A binder for this site on the DUF3501 family protein from Poribacteria bacterium faces a mixed chemical problem. The target's helices, strands and loops present greasy and aromatic side chains among charged ones, so a 64-residue minibinder must cover the first kind while accommodating the second. Every structure and outcome here comes from computation, with nothing measured in an assay.

Target sequence: MEILTRDDLMTYAEYEVARPEVRRAIIAMKRDRIVEVGSNSTWHFENRDIMRYQILEMIRCEAMTEPKAIDGELGAYNPLIPLTNEISVTLMFEYELREEREKYLPLLVDIDEHVFLRIGDTDPIRAVFDAGQITPDKVSSVQYVKFHLTDEQTELLRTEGTVLRAIVTHPHYNTQAVLGENVRRAIQDDPV

Starting binder: RIVVTRERIEQLSGPRRDALVEAADENARQNSNKGELTKDQVLETVKAAFGLDMALIMVTKLFR

The predicted pose of the binder on its target:
Amino acid sequence: MEILTRDDLMTYAEYEVARPEVRRAIIAMKRDRIVEVGSNSTWHFENRDIMRYQILEMIRCEAMTEPKAIDGELGAYNPLIPLTNEISVTLMFEYELREEREKYLPLLVDIDEHVFLRIGDTDPIRAVFDAGQITPDKVSSVQYVKFHLTDEQTELLRTEGTVLRAIVTHPHYNTQAVLGENVRRAIQDDPV
Amino acid sequence: RIVVTRERIEQLSGPRRDALVEAADENARQNSNKGELTKDQVLETVKAAFGLDMALIMVTKLFR
């Protein structure tokens, strides 16, 4: 899977015409890419098509025409595209009330040491968080993480029936979710 | 990035800019800061006005 260039995009006027079809496809794809992990988090498995959609939405929203502005968008979103042996996840902690977020998010200090993906019976893969996402006293609801697979783990991911587990071991958020075969199939080609 | 500045927000356009400027001004009134917004404050503001999809897009743009 390759990063995006300007050749993968369109003008905002062209996108306005294409947008209903693009959105329909992205909505359908995301049904198998958003996973509940415990009661208060979701994992959003990102891919190239989803990042392209997000860039096109920004182009539309800002009516972007300038090549340098478009290059800025490519620079912001391309890093979320999974590369060789990578899985890319946007991790959301979801607390409906502001007071719940203010109470519970600070308890998740060091969450970056406690998030794992397990592929079959191989050792759990610790998530790598973007630098600067966590302060000593607060965790953002939105985190960008990568899982770096071995070649063996990538091949297992592509094997029908391999059980995938999302694992969070934090003392204040301790849970696991078994991912459905539909999810495994949806993400099996994210690692290159 | 831990926060986005009001100056950065003002470089945006349209209703999303206006919503974020208002949130920054409210934050400045309530706290001893320059109207900076955290990732979660941007998420909440954009989600309330424009939905979760746009909120995630904006958070990625401003903080990634």

All substitutions are in the binder. Each design is made from, and compared with, the incumbent, the best design so far.

## Design 1

Problem: Is the D40H, K61E variant worth pursuing for predicted binding?

Solution: No, it is predicted to bind far worse, and no reliable pose emerges. In the incumbent, D40 on helix 3 hydrogen-bonds to target S141, while K61 on helix 4 forms a salt bridge with target E73. Histidine gives up the carboxylate and glutamate would face another acid; either could be responsible.

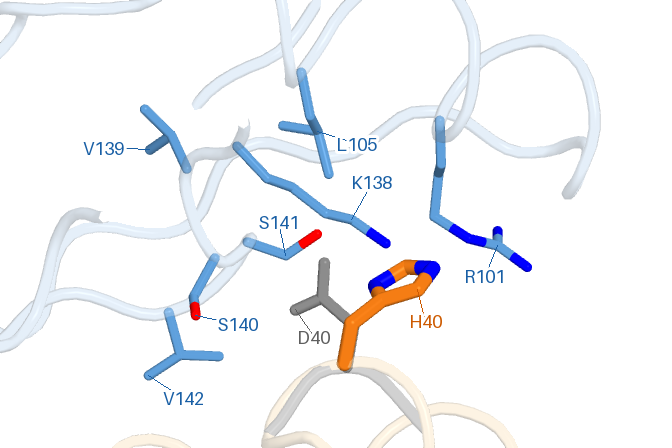
D40H laid onto the earlier design's pose near target S140, S141 and V142, with the old side chain gray, the new one orange and target residues blue. Each close-up shows one of several predicted models, with close polar atoms joined by dashes; the text counts only contacts that most of the models share.

## Design 2

Problem: Is modelled binding enhanced by K39I with T60V?

Solution: Yes, the model finds it enhanced, and both substitutions enter the incumbent. I39 on helix 3 still rests against target S140 and V142, without lysine's hydrogen bond to the V142 backbone. V60 on helix 4 keeps target Y77 and trades hydrogen bonds to target Y144 for packing against that ring and L80. Both patches plausibly suit nonpolar side chains, though the credit cannot be divided.

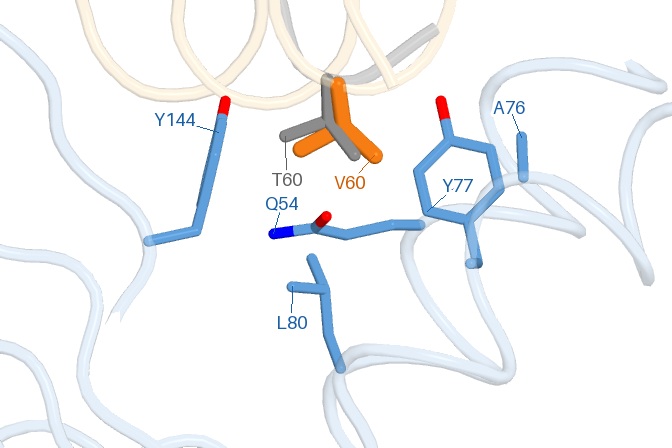
T60V beside target Y77, L80 and Y144.

## Design 3

Problem: Is predicted binding better after D53N and I57K, or not?

Solution: It is not. The prediction is far worse, and the placement becomes uncertain. On helix 4, D53 pairs with target R23 and hydrogen-bonds to target Y53, while I57 lies against target Q54, E57 and M58. Neutralizing the acid forfeits a salt bridge, and lysine may bury a charge where isoleucine fits.

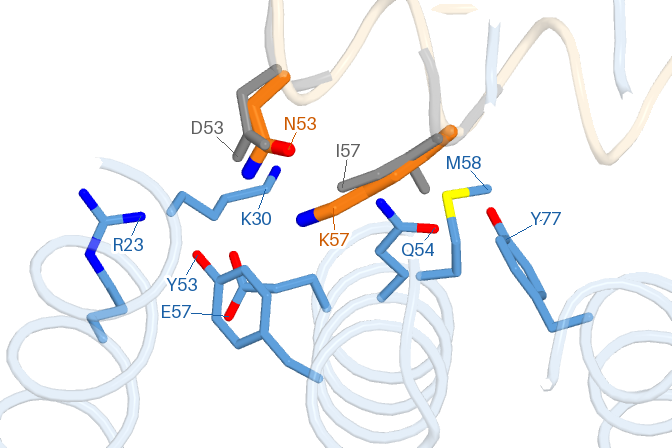
I57K and D53N among target R23, Y53, Q54, E57 and M58.

## Design 4

Problem: Could you check whether L12E with L56F gives the target a stronger predicted partner?

Solution: It gives a much weaker one in the model. Loop residue L12 leans on target E62, so E12 brings like charges together, and neighboring S13 loses its backbone hydrogen bond there. F56 on helix 4 touches target M92 as leucine does. Repulsion is the more visible explanation, but the larger ring may contribute.

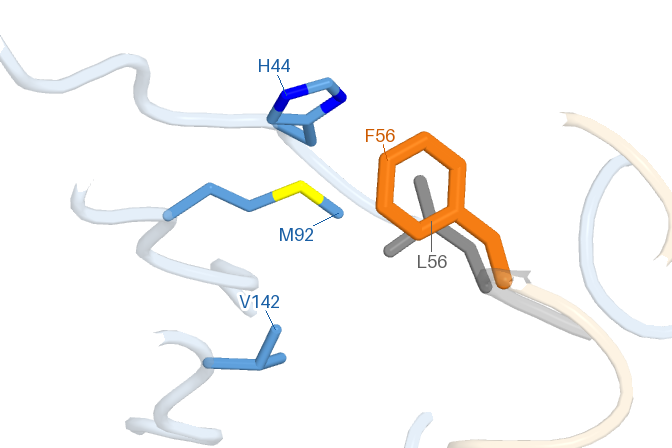
L56F near target H44, M92 and V142.

## Design 5

Problem: How does I39P with V60I look for predicted binding?

Solution: Poor: computed binding deteriorates sharply. P39 keeps target S140 but loses V142, and proline may disturb helix 3. I60 retains valine's partners, target Y77, L80 and Y144, and adds a backbone hydrogen bond to Y144. The contacts point toward the proline without clearing the isoleucine.

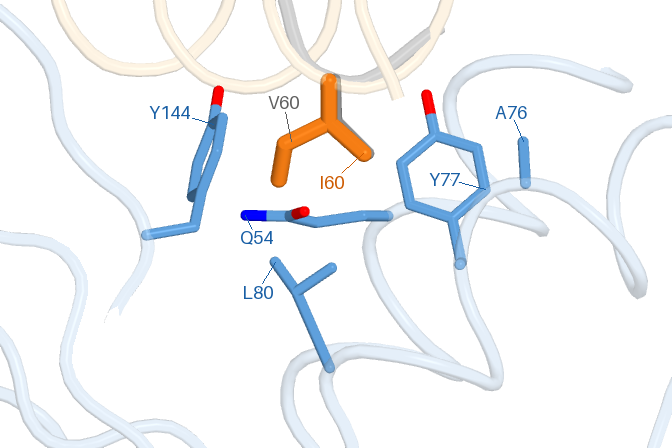
V60I beside target Y77, L80 and Y144.

## Design 6

Problem: Does the R1S, V59K variant merit pursuit on predicted binding?

Solution: No, it is expected to bind far worse, with no trustworthy pose. The incumbent's terminal R1 makes a backbone hydrogen bond to target Q133, which serine could in principle keep. V59 on helix 4 only grazes target V142 and Y144. A long, charged lysine may suit those neighbors badly, but such light contacts leave the cause unclear.

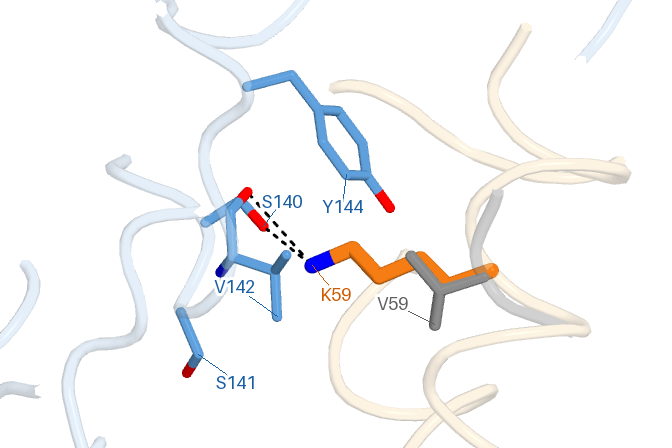
V59K near target V142 and Y144.

## Design 7

Problem: Do I57T and K61L enhance modelled binding?

Solution: No, it is greatly diminished in the model, which cannot settle on a pose. Threonine offers less hydrocarbon than I57 to target Q54, E57 and M58. Leucine cannot replace the salt bridge from K61 to target E73. Both losses are plausible causes.

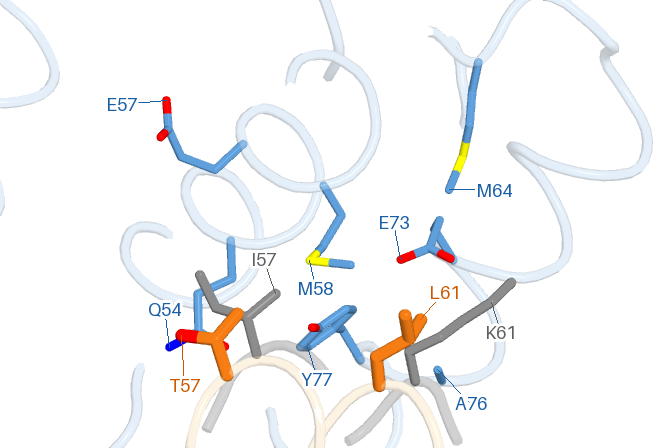
I57T and K61L among target Q54, E57, M58 and E73.

## Design 8

Problem: After L43F and V60T, is predicted binding better?

Solution: No, the prediction is worse. F43 on helix 3 keeps target V142 and also reaches M92. T60 recovers its hydrogen bonds to target Y144 but gives up valine's packing on L80 and Y144. This agrees with design 2 in suggesting that packing is worth more here, although F43 prevents a clean test.

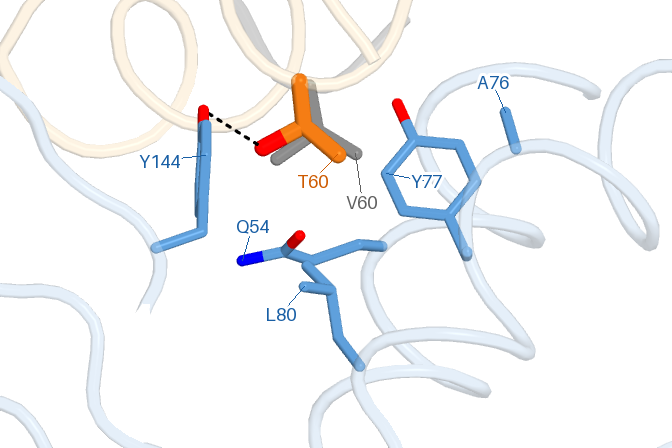
V60T beside target Y77, L80 and Y144.

## Design 9

Problem: Would S13I with D40E give the target a stronger predicted partner?

Solution: No, a roughly equivalent one by computation, so the incumbent stays. Loop residue I13 keeps serine's backbone hydrogen bond to target E62 and replaces the side-chain bond with packing. E40 preserves the hydrogen bonds to target S141 and reaches L105. Conserving these bonds may explain the tolerance.

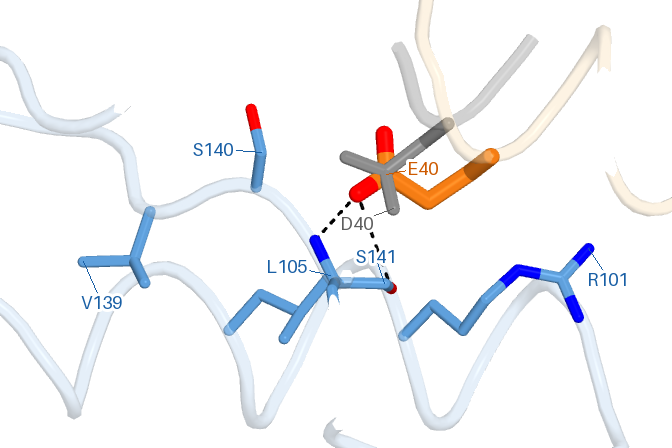
D40E near target L105, S140 and S141.

## Design 10

Problem: How does predicted binding look with S13G and D40N?

Solution: Poor: it falls steeply in the model, leaving no dependable pose. Glycine may loosen the loop that holds target E62. Asparagine can still hydrogen-bond but lacks the charge of D40 beside target S141. Together with designs 1 and 9, this suggests that position 40 prefers an acid, though it never changes alone.

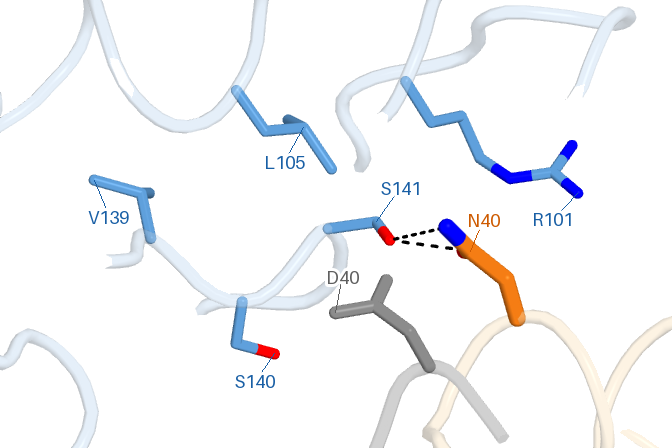
D40N near target S140 and S141.

## Design 11

Problem: Is the R16P, A49E variant worth pursuing, judging by predicted binding?

Solution: Yes, it is predicted to bind better, and it becomes the incumbent. P16 on helix 2 sits against target C61 as arginine does, and nearby G14 gains a backbone hydrogen bond to target E62. Proline may steady the adjoining loop. Position 49 on helix 3 makes no lasting target contact either way, but an indirect contribution remains possible.

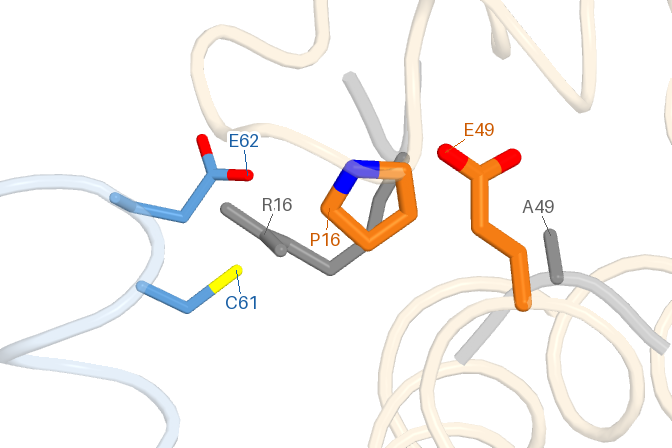
R16P and A49E, with target C61 and E62.

## Design 12

Problem: Is computed binding enhanced by L12F with L56Q?

Solution: No, the model shows it much diminished. F12 moves from target E62 to target M58, and G14 loses its bond to E62. Polar Q56 keeps target M92 but loses V142. K61 gains a salt bridge with target E62, evidently without making up the difference. As in design 4, the two leucines change together, so neither can be singled out.

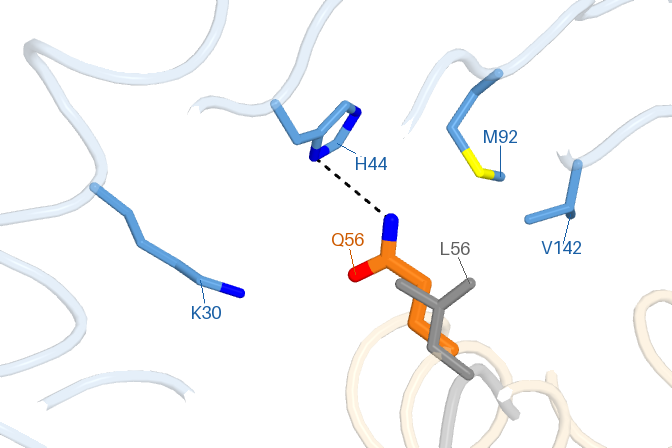
L56Q near target M92 and V142.

## Design 13

Problem: Is modelled binding better after L52I and R64G, or not?

Solution: It is not; the prediction is far worse. Position 52 on helix 4 only brushes target M92 with either side chain. Terminal R64 forms a salt bridge with target D130, packs against L80 and Y144, and hydrogen-bonds to the A76 backbone. Glycine retains just a faint touch on A76, making the missing arginine the likelier cause.

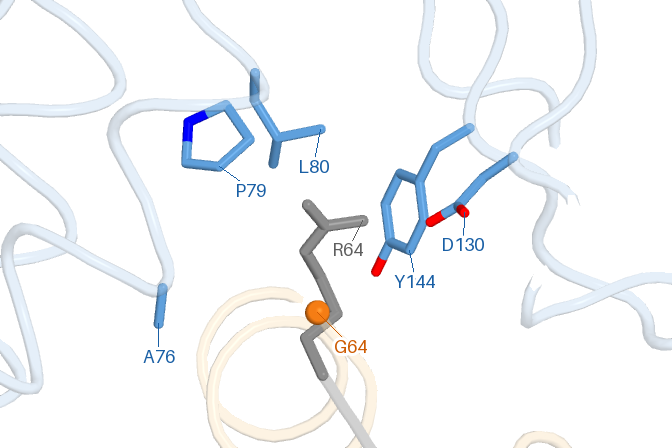
R64G near target A76, L80, D130 and Y144.

## Design 14

Problem: Could you check whether E26R with K34P makes a stronger predicted partner?

Solution: It makes about an equal one in the model, and neither substitution is kept. Position 26 on helix 2 and loop position 34 have no persistent target contact before or after, which probably explains why a charge reversal and a proline matter so little.

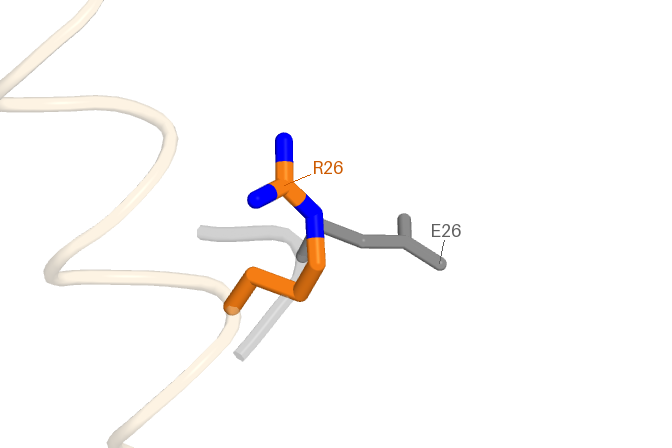
E26R, with no target residue close enough to be drawn.

## Design 15

Problem: How do I2L and V60W look for predicted binding?

Solution: Poor: modelled binding deteriorates greatly. Loop residue L2 rests on target T135 as isoleucine does. W60 extends valine's contact with target Y77 to A76, L80 and Y144, and hydrogen-bonds to the A76 backbone, but R64 loses its packing on Y144. The bulky ring may crowd the arginine, though I2L could share the blame.

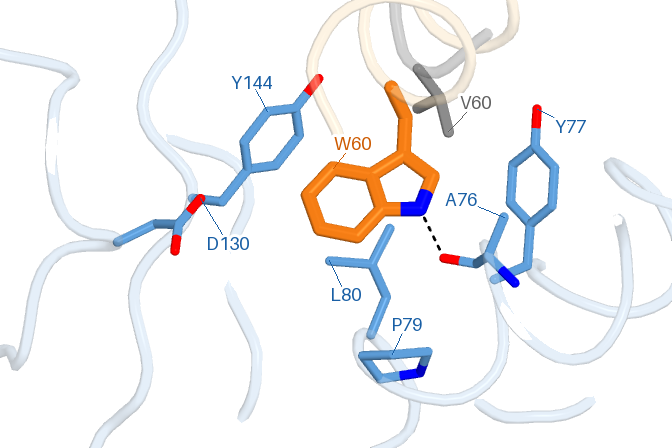
V60W among target A76, Y77, L80 and Y144.

## What the target wants

The best design overall is design 11, carrying R16P, K39I, A49E and T60V. Its modelled interface is confident, and it is predicted to bind far better than the start.

Final binder: RIVVTRERIEQLSGPPRDALVEAADENARQNSNKGELTIDQVLETVKAEFGLDMALIMVVKLFR

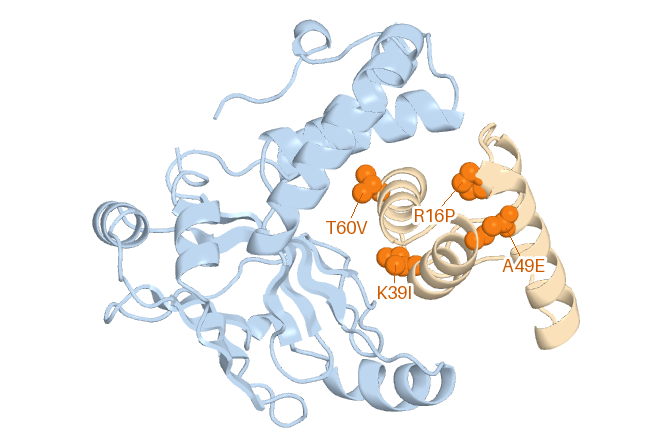
The whole final complex, with the target pale blue, the binder pale orange and side chains that differ from the start as orange spheres.

Because substitutions come in pairs, preferences at single positions are inferences. The predictions favor moderately sized hydrophobic side chains on binder helices 3 and 4: I39, L43 and L56 at target V142, with L56 also on M92; I57 at target Q54, E57 and M58; and V60 at target Y77.

Around these, they favor matched polar partners: an acid at 40 for target S141, D53 for target K30 and Y53, K61 for target E73, and R64 for target D130. They also favor L12 and a loop whose backbone hydrogen-bonds to target E62, followed by P16 against target C61.

The predictions argue against acids facing target E62 or E73, removing the charges at 40, 53, 61 or 64, proline at 39, and polar residues at 56, 57 or 59. Extra bulk at 43, 56 or 60 also accompanies weaker predicted binding, even when it adds contacts.